# Nanobody design against a Rhodococcus antitoxin domain protein

The target is the antitoxin Xre/MbcA/ParS-like toxin-binding domain-containing protein from Rhodococcus.

Target sequence: MLYPNHPDADLRLKALREKVSLIRLPRGLNWEYPAFQFDIAARAVIPIAAYANVDLKAETDPWGALAWWETPIRIAGAQTPLELLARGQLTTRLVDILTAMRRQAM

Starting nanobody, numbered sequentially along the chain: QVQLVESGGGLVQPGGSLRLSCAASGSDFIYNSMGWYRQAPGKQRELVAHIVSSGNTTYADSVKGRFTISRDNAKNTVYLQMNSLKPEDTAVYYCNERDPFKLTGGLYSPDSYTSWGQGTQVTVSS

In silico complex, binder last:
């Protein structure tokens, strides 16, 4: 049971809103969300994935955001952001570097 | 269960061409990225070419301009057209497929969302 008067509630709600940027794709008759974005055991969005998806504009360009997650990175030995996420090696600093590089190439 | 079947490898003279194919089954191919990797004896496996679900491609510097990766979503197949082959292209070539919807609990291992083919030998002999 949640206690609505938790002292950090407004800050947590702001952080959750910033983390709500998710990829979703049409799959059959439904919208489905790529599972790498979620911590299944915690039933929660993975914070670094939500962080990256803001810069990628995942709500308005879900295929472009997915392409970023799947694209090998030369400076990471041809690892993808998905592989870095899976190995616990994707940080906010690395996301900032990689998304800045993407914007410069556009 | 995902199965990847490579074909098209063989022996070819320098300057020749080969086309590799990788047919996927048991997966929802259109959402998945596909890659070709190669491994020569005594060397680490390396990326050759990669194609994301939306069609964008990435190439190793050593093959850029000579190799072309493509996908046919209707046939669940990815191709590698290899032109101007050189002896240093000799290796076992593997395709892989990564599924962004596939997870197993806890930390995600790359192996939990990546499937590999058995490999096909390409030999370029002078």

All structures and binding outcomes here come from computational prediction, and none has been measured.

## CDR3 and the surface around target Phe36

The first variant pairs H50Y in CDR2 with P100F in CDR3, and predicted affinity falls sharply from the starting design. In the starting complex, binder His50 rests against target Pro72. Binder Pro100 touches target Phe36 and Leu66 and makes a backbone hydrogen bond with Ala35. The variant cannot be placed reliably. Larger rings may crowd either site, and losing proline may loosen the loop.

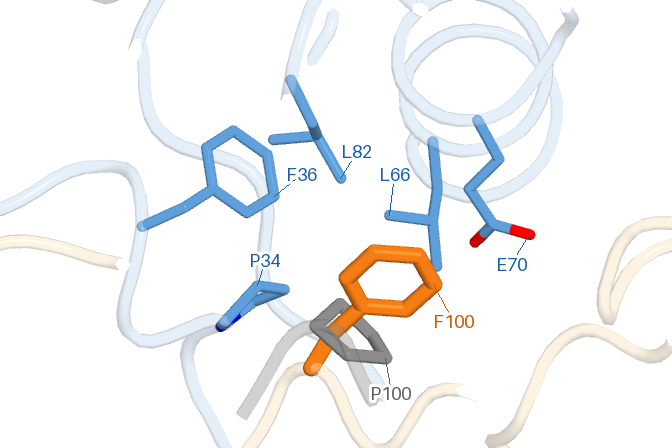
P100F is shown near target Phe36 and Leu66, with the old side chain gray, the new one orange and target residues blue. These views use one predicted model apiece and draw its polar contacts as dashes; only those that persist from model to model count as bonds in the text.

With L103G and G105V, both in CDR3, the nanobody is predicted to bind more tightly. Binder Leu103 lay against target Phe36, whereas glycine only grazes it and Ala35. Position 105 goes from having no consistent contact to setting a valine against target Phe36 and Leu85. This nonpolar patch may be easier to reach from 105, though the swaps are not tested separately. This variant becomes the incumbent.

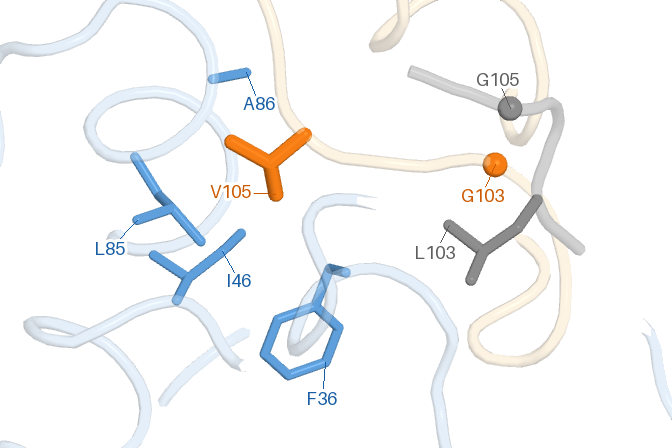
G105V and L103G are shown near target Phe36 and Leu85, with the old binder overlaid on the new pose.

## CDR1 and its target neighbors

Y31N in CDR1 and G106S in CDR3 together bring a large fall in predicted affinity. The incumbent's Tyr31 lies against target Leu25, Arg27 and Trp63 and hydrogen-bonds to the backbone of Pro26, while its Gly106 just brushes target Ala86. No dependable pose emerges for the variant. Asparagine lacks tyrosine's reach and broad face, a plausible cause, although serine could also alter the CDR3 turn.

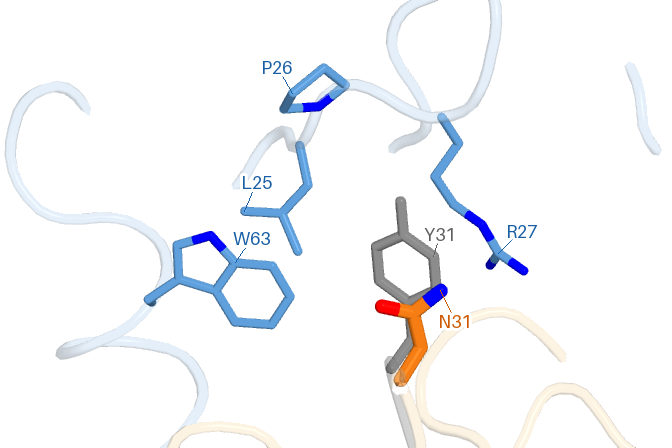
Y31N is shown with target Leu25, Pro26, Arg27 and Trp63.

A variant carrying S33Y in CDR1 and L107H in CDR3 is predicted to bind far more weakly. Binder Ser33 sits against target Glu70, and binder Leu107 has only a glancing contact with target Ala86. The new complex is too uncertain to interpret, but a tyrosine may not fit where the small serine meets Glu70.

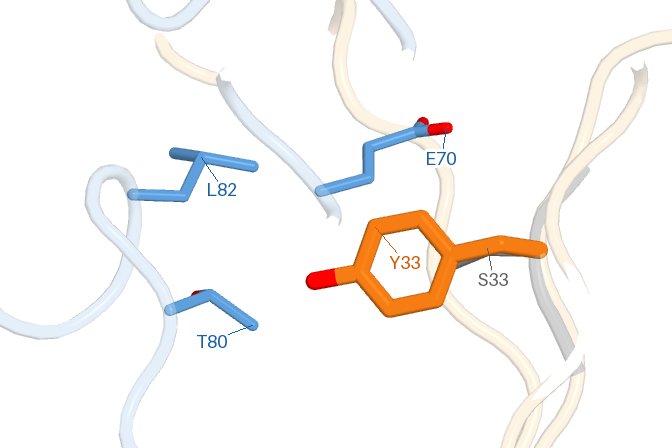
S33Y is shown near target Glu70, Thr80 and Leu82, with the variant overlaid on the earlier pose.

For Y31D with V105I, predicted affinity falls steeply, and the model finds no convincing placement. Aspartate might seem a natural partner for target Arg27, but it cannot supply the ring that binder Tyr31 lays against Leu25 and Trp63. Isoleucine enlarges binder Val105 only a little beside target Phe36 and Leu85, and its own effect is unknown.

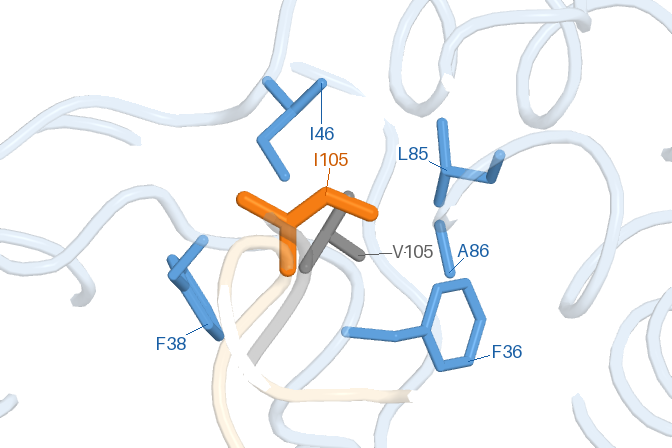
V105I is shown with target Phe36, Ile46, Leu85 and Ala86.

## CDR2, CDR3 and the target helices

Combining S54A in CDR2 with Y113F in CDR3 makes predicted affinity rise. Binder position 54 skims target Ala67 before and after. Binder Tyr113 touched target Leu82, and phenylalanine reaches Ala86 as well, which fits a nonpolar surface with little use for a hydroxyl. Elsewhere, binder Val52 gains contact with target Thr71, and binder Ser53 recovers the hydrogen bonds to target Glu70 that it had at the start. Either swap could be responsible, and both enter the incumbent.

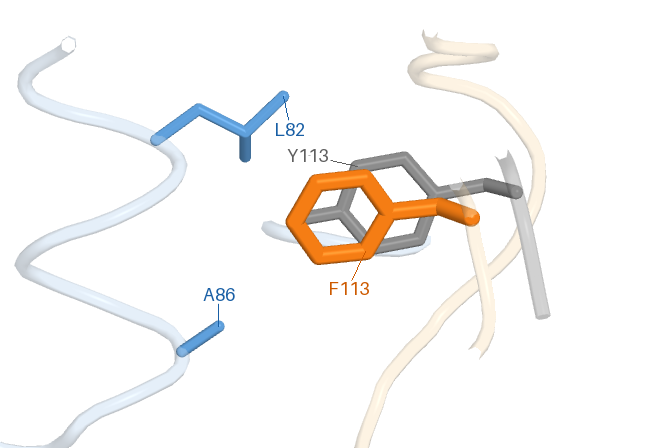
Y113F is shown with target Leu82 and Ala86.

Next come S53G and G103S, and the nanobody is predicted to bind much more weakly. Binder position 53 loses its hydrogen bonds to target Glu70 and merely grazes Trp63. The new binder Ser103 makes a backbone hydrogen bond with target Phe36, but the whole pose shifts. Binder Ser33 and His50 now bond to Glu70, while binder Tyr31 leaves target Leu25, Pro26 and Trp63 and bonds to the Gly28 backbone. The new bonds apparently do not repay the loss of the original arrangement.

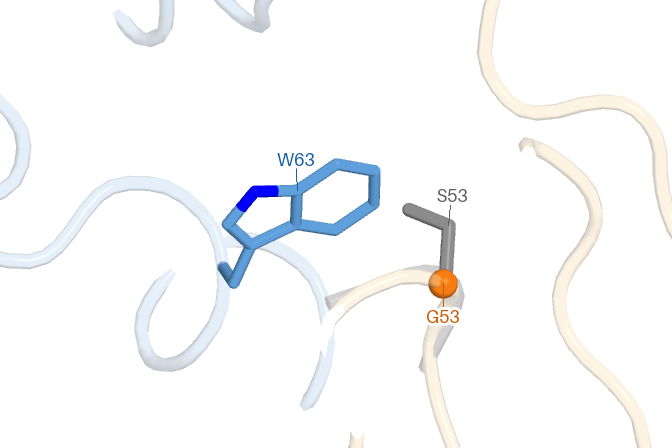
S53G is shown near target Trp63, with the old binder overlaid on the new pose.

## The nonpolar contacts of CDR1 and CDR3

Predicted affinity falls a long way with Y31L and P100I, and no trustworthy pose remains. Leucine keeps binder position 31 hydrophobic but lacks the flat ring and the hydroxyl. Isoleucine replaces binder Pro100, whose backbone in the incumbent bonds to both target Ala35 and Phe36. Shape and loop geometry probably matter here beyond hydrophobicity alone.

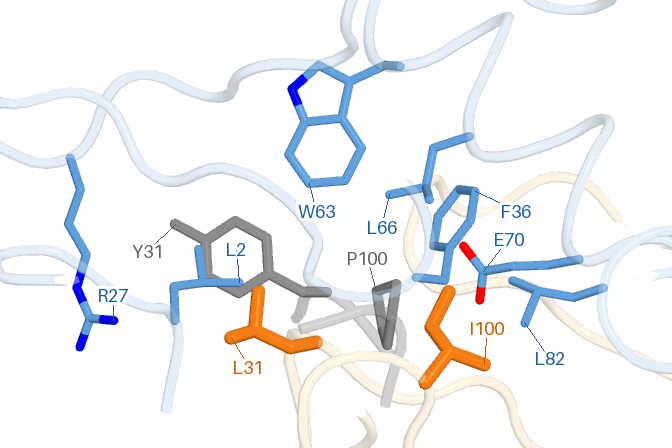
P100I and Y31L are shown near target Arg27, Phe36, Trp63 and Leu66.

The CDR3 pair T104V and Y108A is predicted to bind more tightly. Binder Thr104 touched target Ala86, and valine, similar in shape with a methyl in place of the hydroxyl, also reaches Phe36 and Leu85. Binder Ala108 gives up tyrosine's contact with target Arg87, and binder Pro110 leaves Glu83 and Arg87. Meanwhile binder Lys102 gains a backbone hydrogen bond with target Phe36, and binder Phe113 meets Glu83. The loop seems to settle toward the nonpolar patch, though neither swap can take sole credit. Both are kept in the new incumbent.

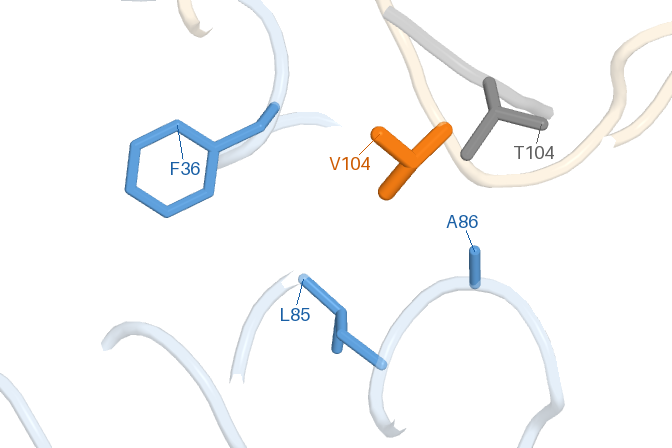
T104V is shown with target Phe36, Leu85 and Ala86.

When S33N accompanies P100I, predicted affinity falls heavily and the binder's position is unresolved. Asparagine adds bulk where binder Ser33 meets target Glu70, and isoleucine again removes the proline beside target Phe36 and Leu66. Every replacement of Pro100 has coincided with a large loss, suggesting that its ring shapes CDR3 for backbone pairing, but each came with another swap.

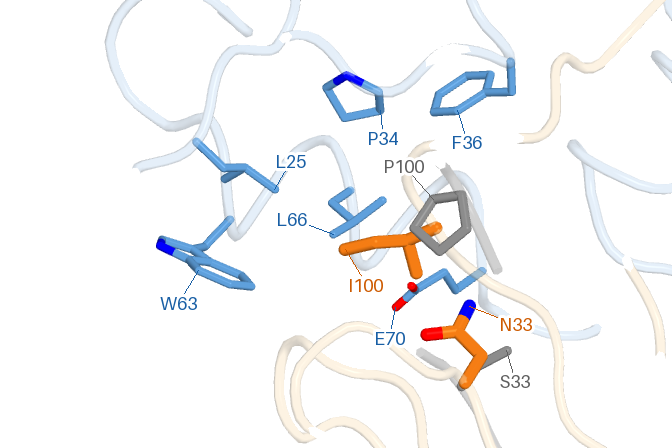
P100I and S33N are shown near target Phe36, Leu66 and Glu70, with the variant overlaid on the earlier pose.

Y31I plus F101R yields a nanobody predicted to bind far more weakly, with no credible pose. Binder Phe101 spans target Leu25, Arg27, Glu32, Tyr33 and Pro34, sharing part of that surface with binder Tyr31. Arginine could in principle pair with Glu32, but it also brings positive charge near Arg27. Removing both rings probably leaves this surface poorly covered.

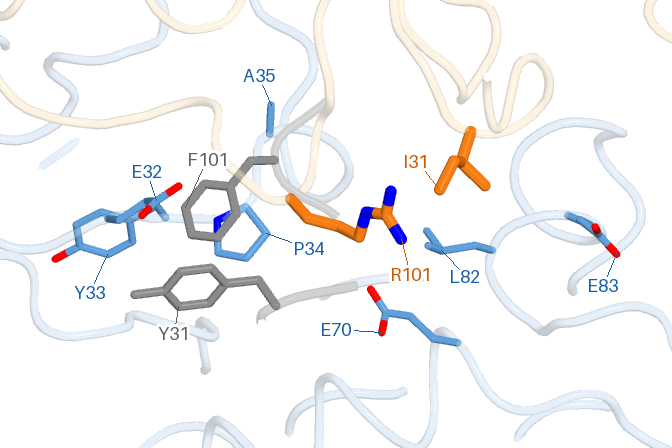
F101R and Y31I are shown with target residues including Glu32, Tyr33, Pro34 and Glu70.

Introducing Y31G and G103W also makes predicted affinity fall sharply. Binder Trp103 lies against target Ala35, Phe36, Leu85 and Ala86, far more surface than glycine covered, and binder Pro110 reaches Glu83 and Ala86. However, binder Gly31 only skims target Trp63, Leu66 and Glu70. Binder Lys102 loses its backbone bond to target Phe36, Phe101 leaves Arg27, and Val52 leaves Thr71. Whatever the tryptophan adds seems outweighed by these losses.

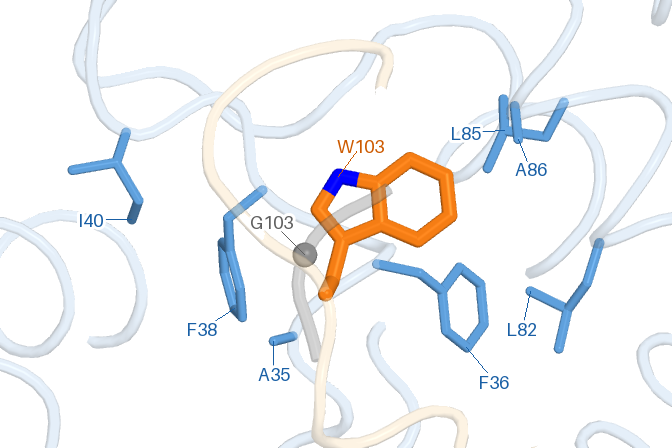
G103W is shown with target Ala35, Phe36, Leu85 and Ala86.

## Around target Glu70

The CDR2 swaps H50K and S53Y are predicted to weaken binding greatly. Binder Lys50 keeps the contact with target Pro72 and adds a salt bridge and a hydrogen bond to Glu70, which binder Arg98 now also pairs with. Binder Tyr53 trades serine's Glu70 hydrogen bonds for contact with target Trp63 and Leu66. Binder Tyr31 loses target Leu25, Ser33 loses Glu70, and framework Leu47 loses Ala78. As with S53G, other bonds to Glu70 do not appear to make up for losing the serine and disturbing the surrounding fit.

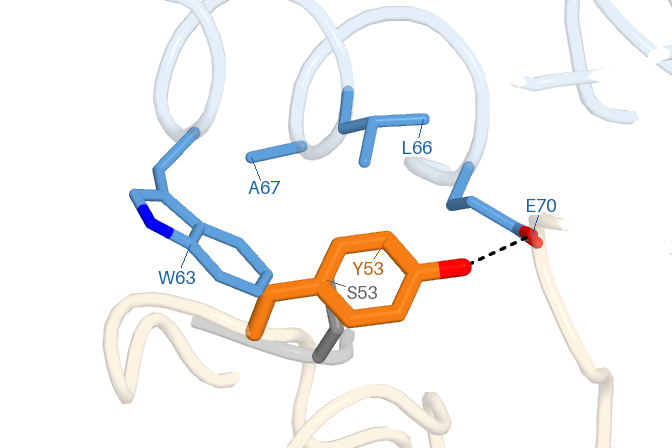
S53Y is shown with target Trp63, Leu66, Ala67 and Glu70.

With Y31Q and H50Q, predicted affinity falls far below the incumbent's, and the complex cannot be modelled with confidence. Glutamine can form hydrogen bonds, but its flexible chain may be a poor substitute for a ring, whether binder Tyr31 against target Trp63 or binder His50 against target Pro72.

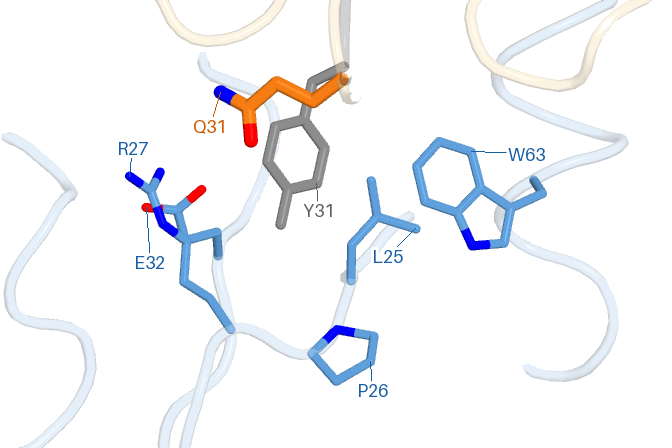
Y31Q is shown with target Leu25, Pro26, Arg27 and Trp63.

## Near target Glu32 and Glu83

F101M with the reversion F113Y leaves predicted affinity essentially unchanged, so the incumbent stays. Binder Met101 retains only target Glu32 and Pro34, and binder Tyr31 loses Arg27. Binder Tyr113 keeps target Leu82 and Ala86 but not Glu83, while binder Val104 gains Leu82. Unless the swaps offset each other, neither the ring at 101 nor the absence of a hydroxyl at 113 is essential. That cautions against crediting the earlier gain to Y113F alone.

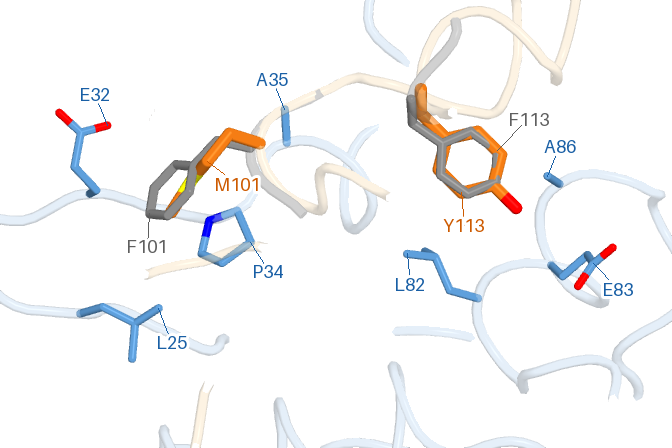
F101M and F113Y are shown with target Glu32, Pro34, Leu82 and Ala86.

The variant with Y31H and R98K is predicted to bind more weakly. Binder Lys98 preserves arginine's salt bridge with target Glu83. Binder His31 hydrogen-bonds to target Glu32 but abandons Leu25, Pro26, Arg27 and Trp63, making it the likelier cause. The loss is milder than in the other Tyr31 variants, perhaps because histidine is still a flat ring, although the accompanying swaps differ.

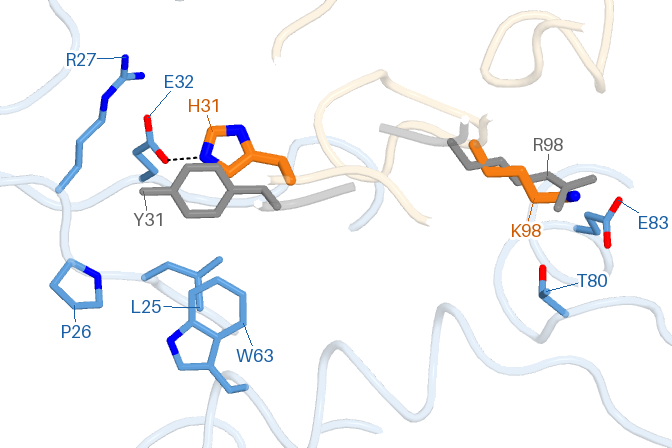
Y31H and R98K are shown with target Arg27, Glu32, Trp63 and Glu83.

## What the target wants from a binder

The best design carries S54A, L103G, T104V, G105V, Y108A and Y113F. It is predicted to bind far more tightly than the starting nanobody, with a confidently modelled interface.

Final sequence: QVQLVESGGGLVQPGGSLRLSCAASGSDFIYNSMGWYRQAPGKQRELVAHIVSAGNTTYADSVKGRFTISRDNAKNTVYLQMNSLKPEDTAVYYCNERDPFKGVVGLASPDSFTSWGQGTQVTVSS

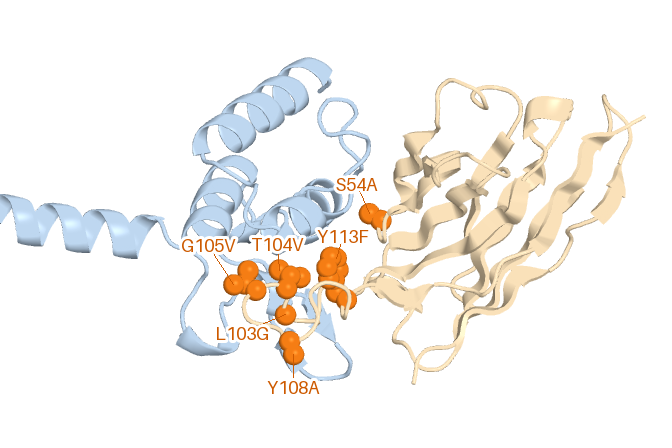
The final complex is shown with the target pale blue, the binder pale orange and the side chains that differ from the start as orange spheres.

All swaps were made in pairs, so preferences at single positions are inferences. The predictions most consistently favor binder Tyr31 against target Leu25, Arg27 and Trp63, bonded to the Pro26 backbone. They also favor binder Pro100, which joins Lys102 in backbone bonding to the target's Ala35 and Phe36 segment. Between them, position 101 suits a sizeable nonpolar side chain, either phenylalanine or methionine.

Further along CDR3, the predictions favor glycine at 103 followed by compact hydrophobic residues. In the final model, binder Val104 covers target Phe36, Leu85 and Ala86, while Val105 has moved to Asp39 and Ile46. Either phenylalanine or tyrosine at binder position 113 can cover target Leu82.

Around target Glu70, the favored binder residues are small, Ser33 and the hydrogen-bonding Ser53, with His50 against target Pro72. Salt bridges persist from binder Asp28 to target Arg27, Asp61 to Arg74, and Arg98 to Glu83.

The predictions argue against replacing Tyr31 or Pro100, enlarging positions 33 or 50, giving up Ser53, and adding new contacts at the cost of the established fit.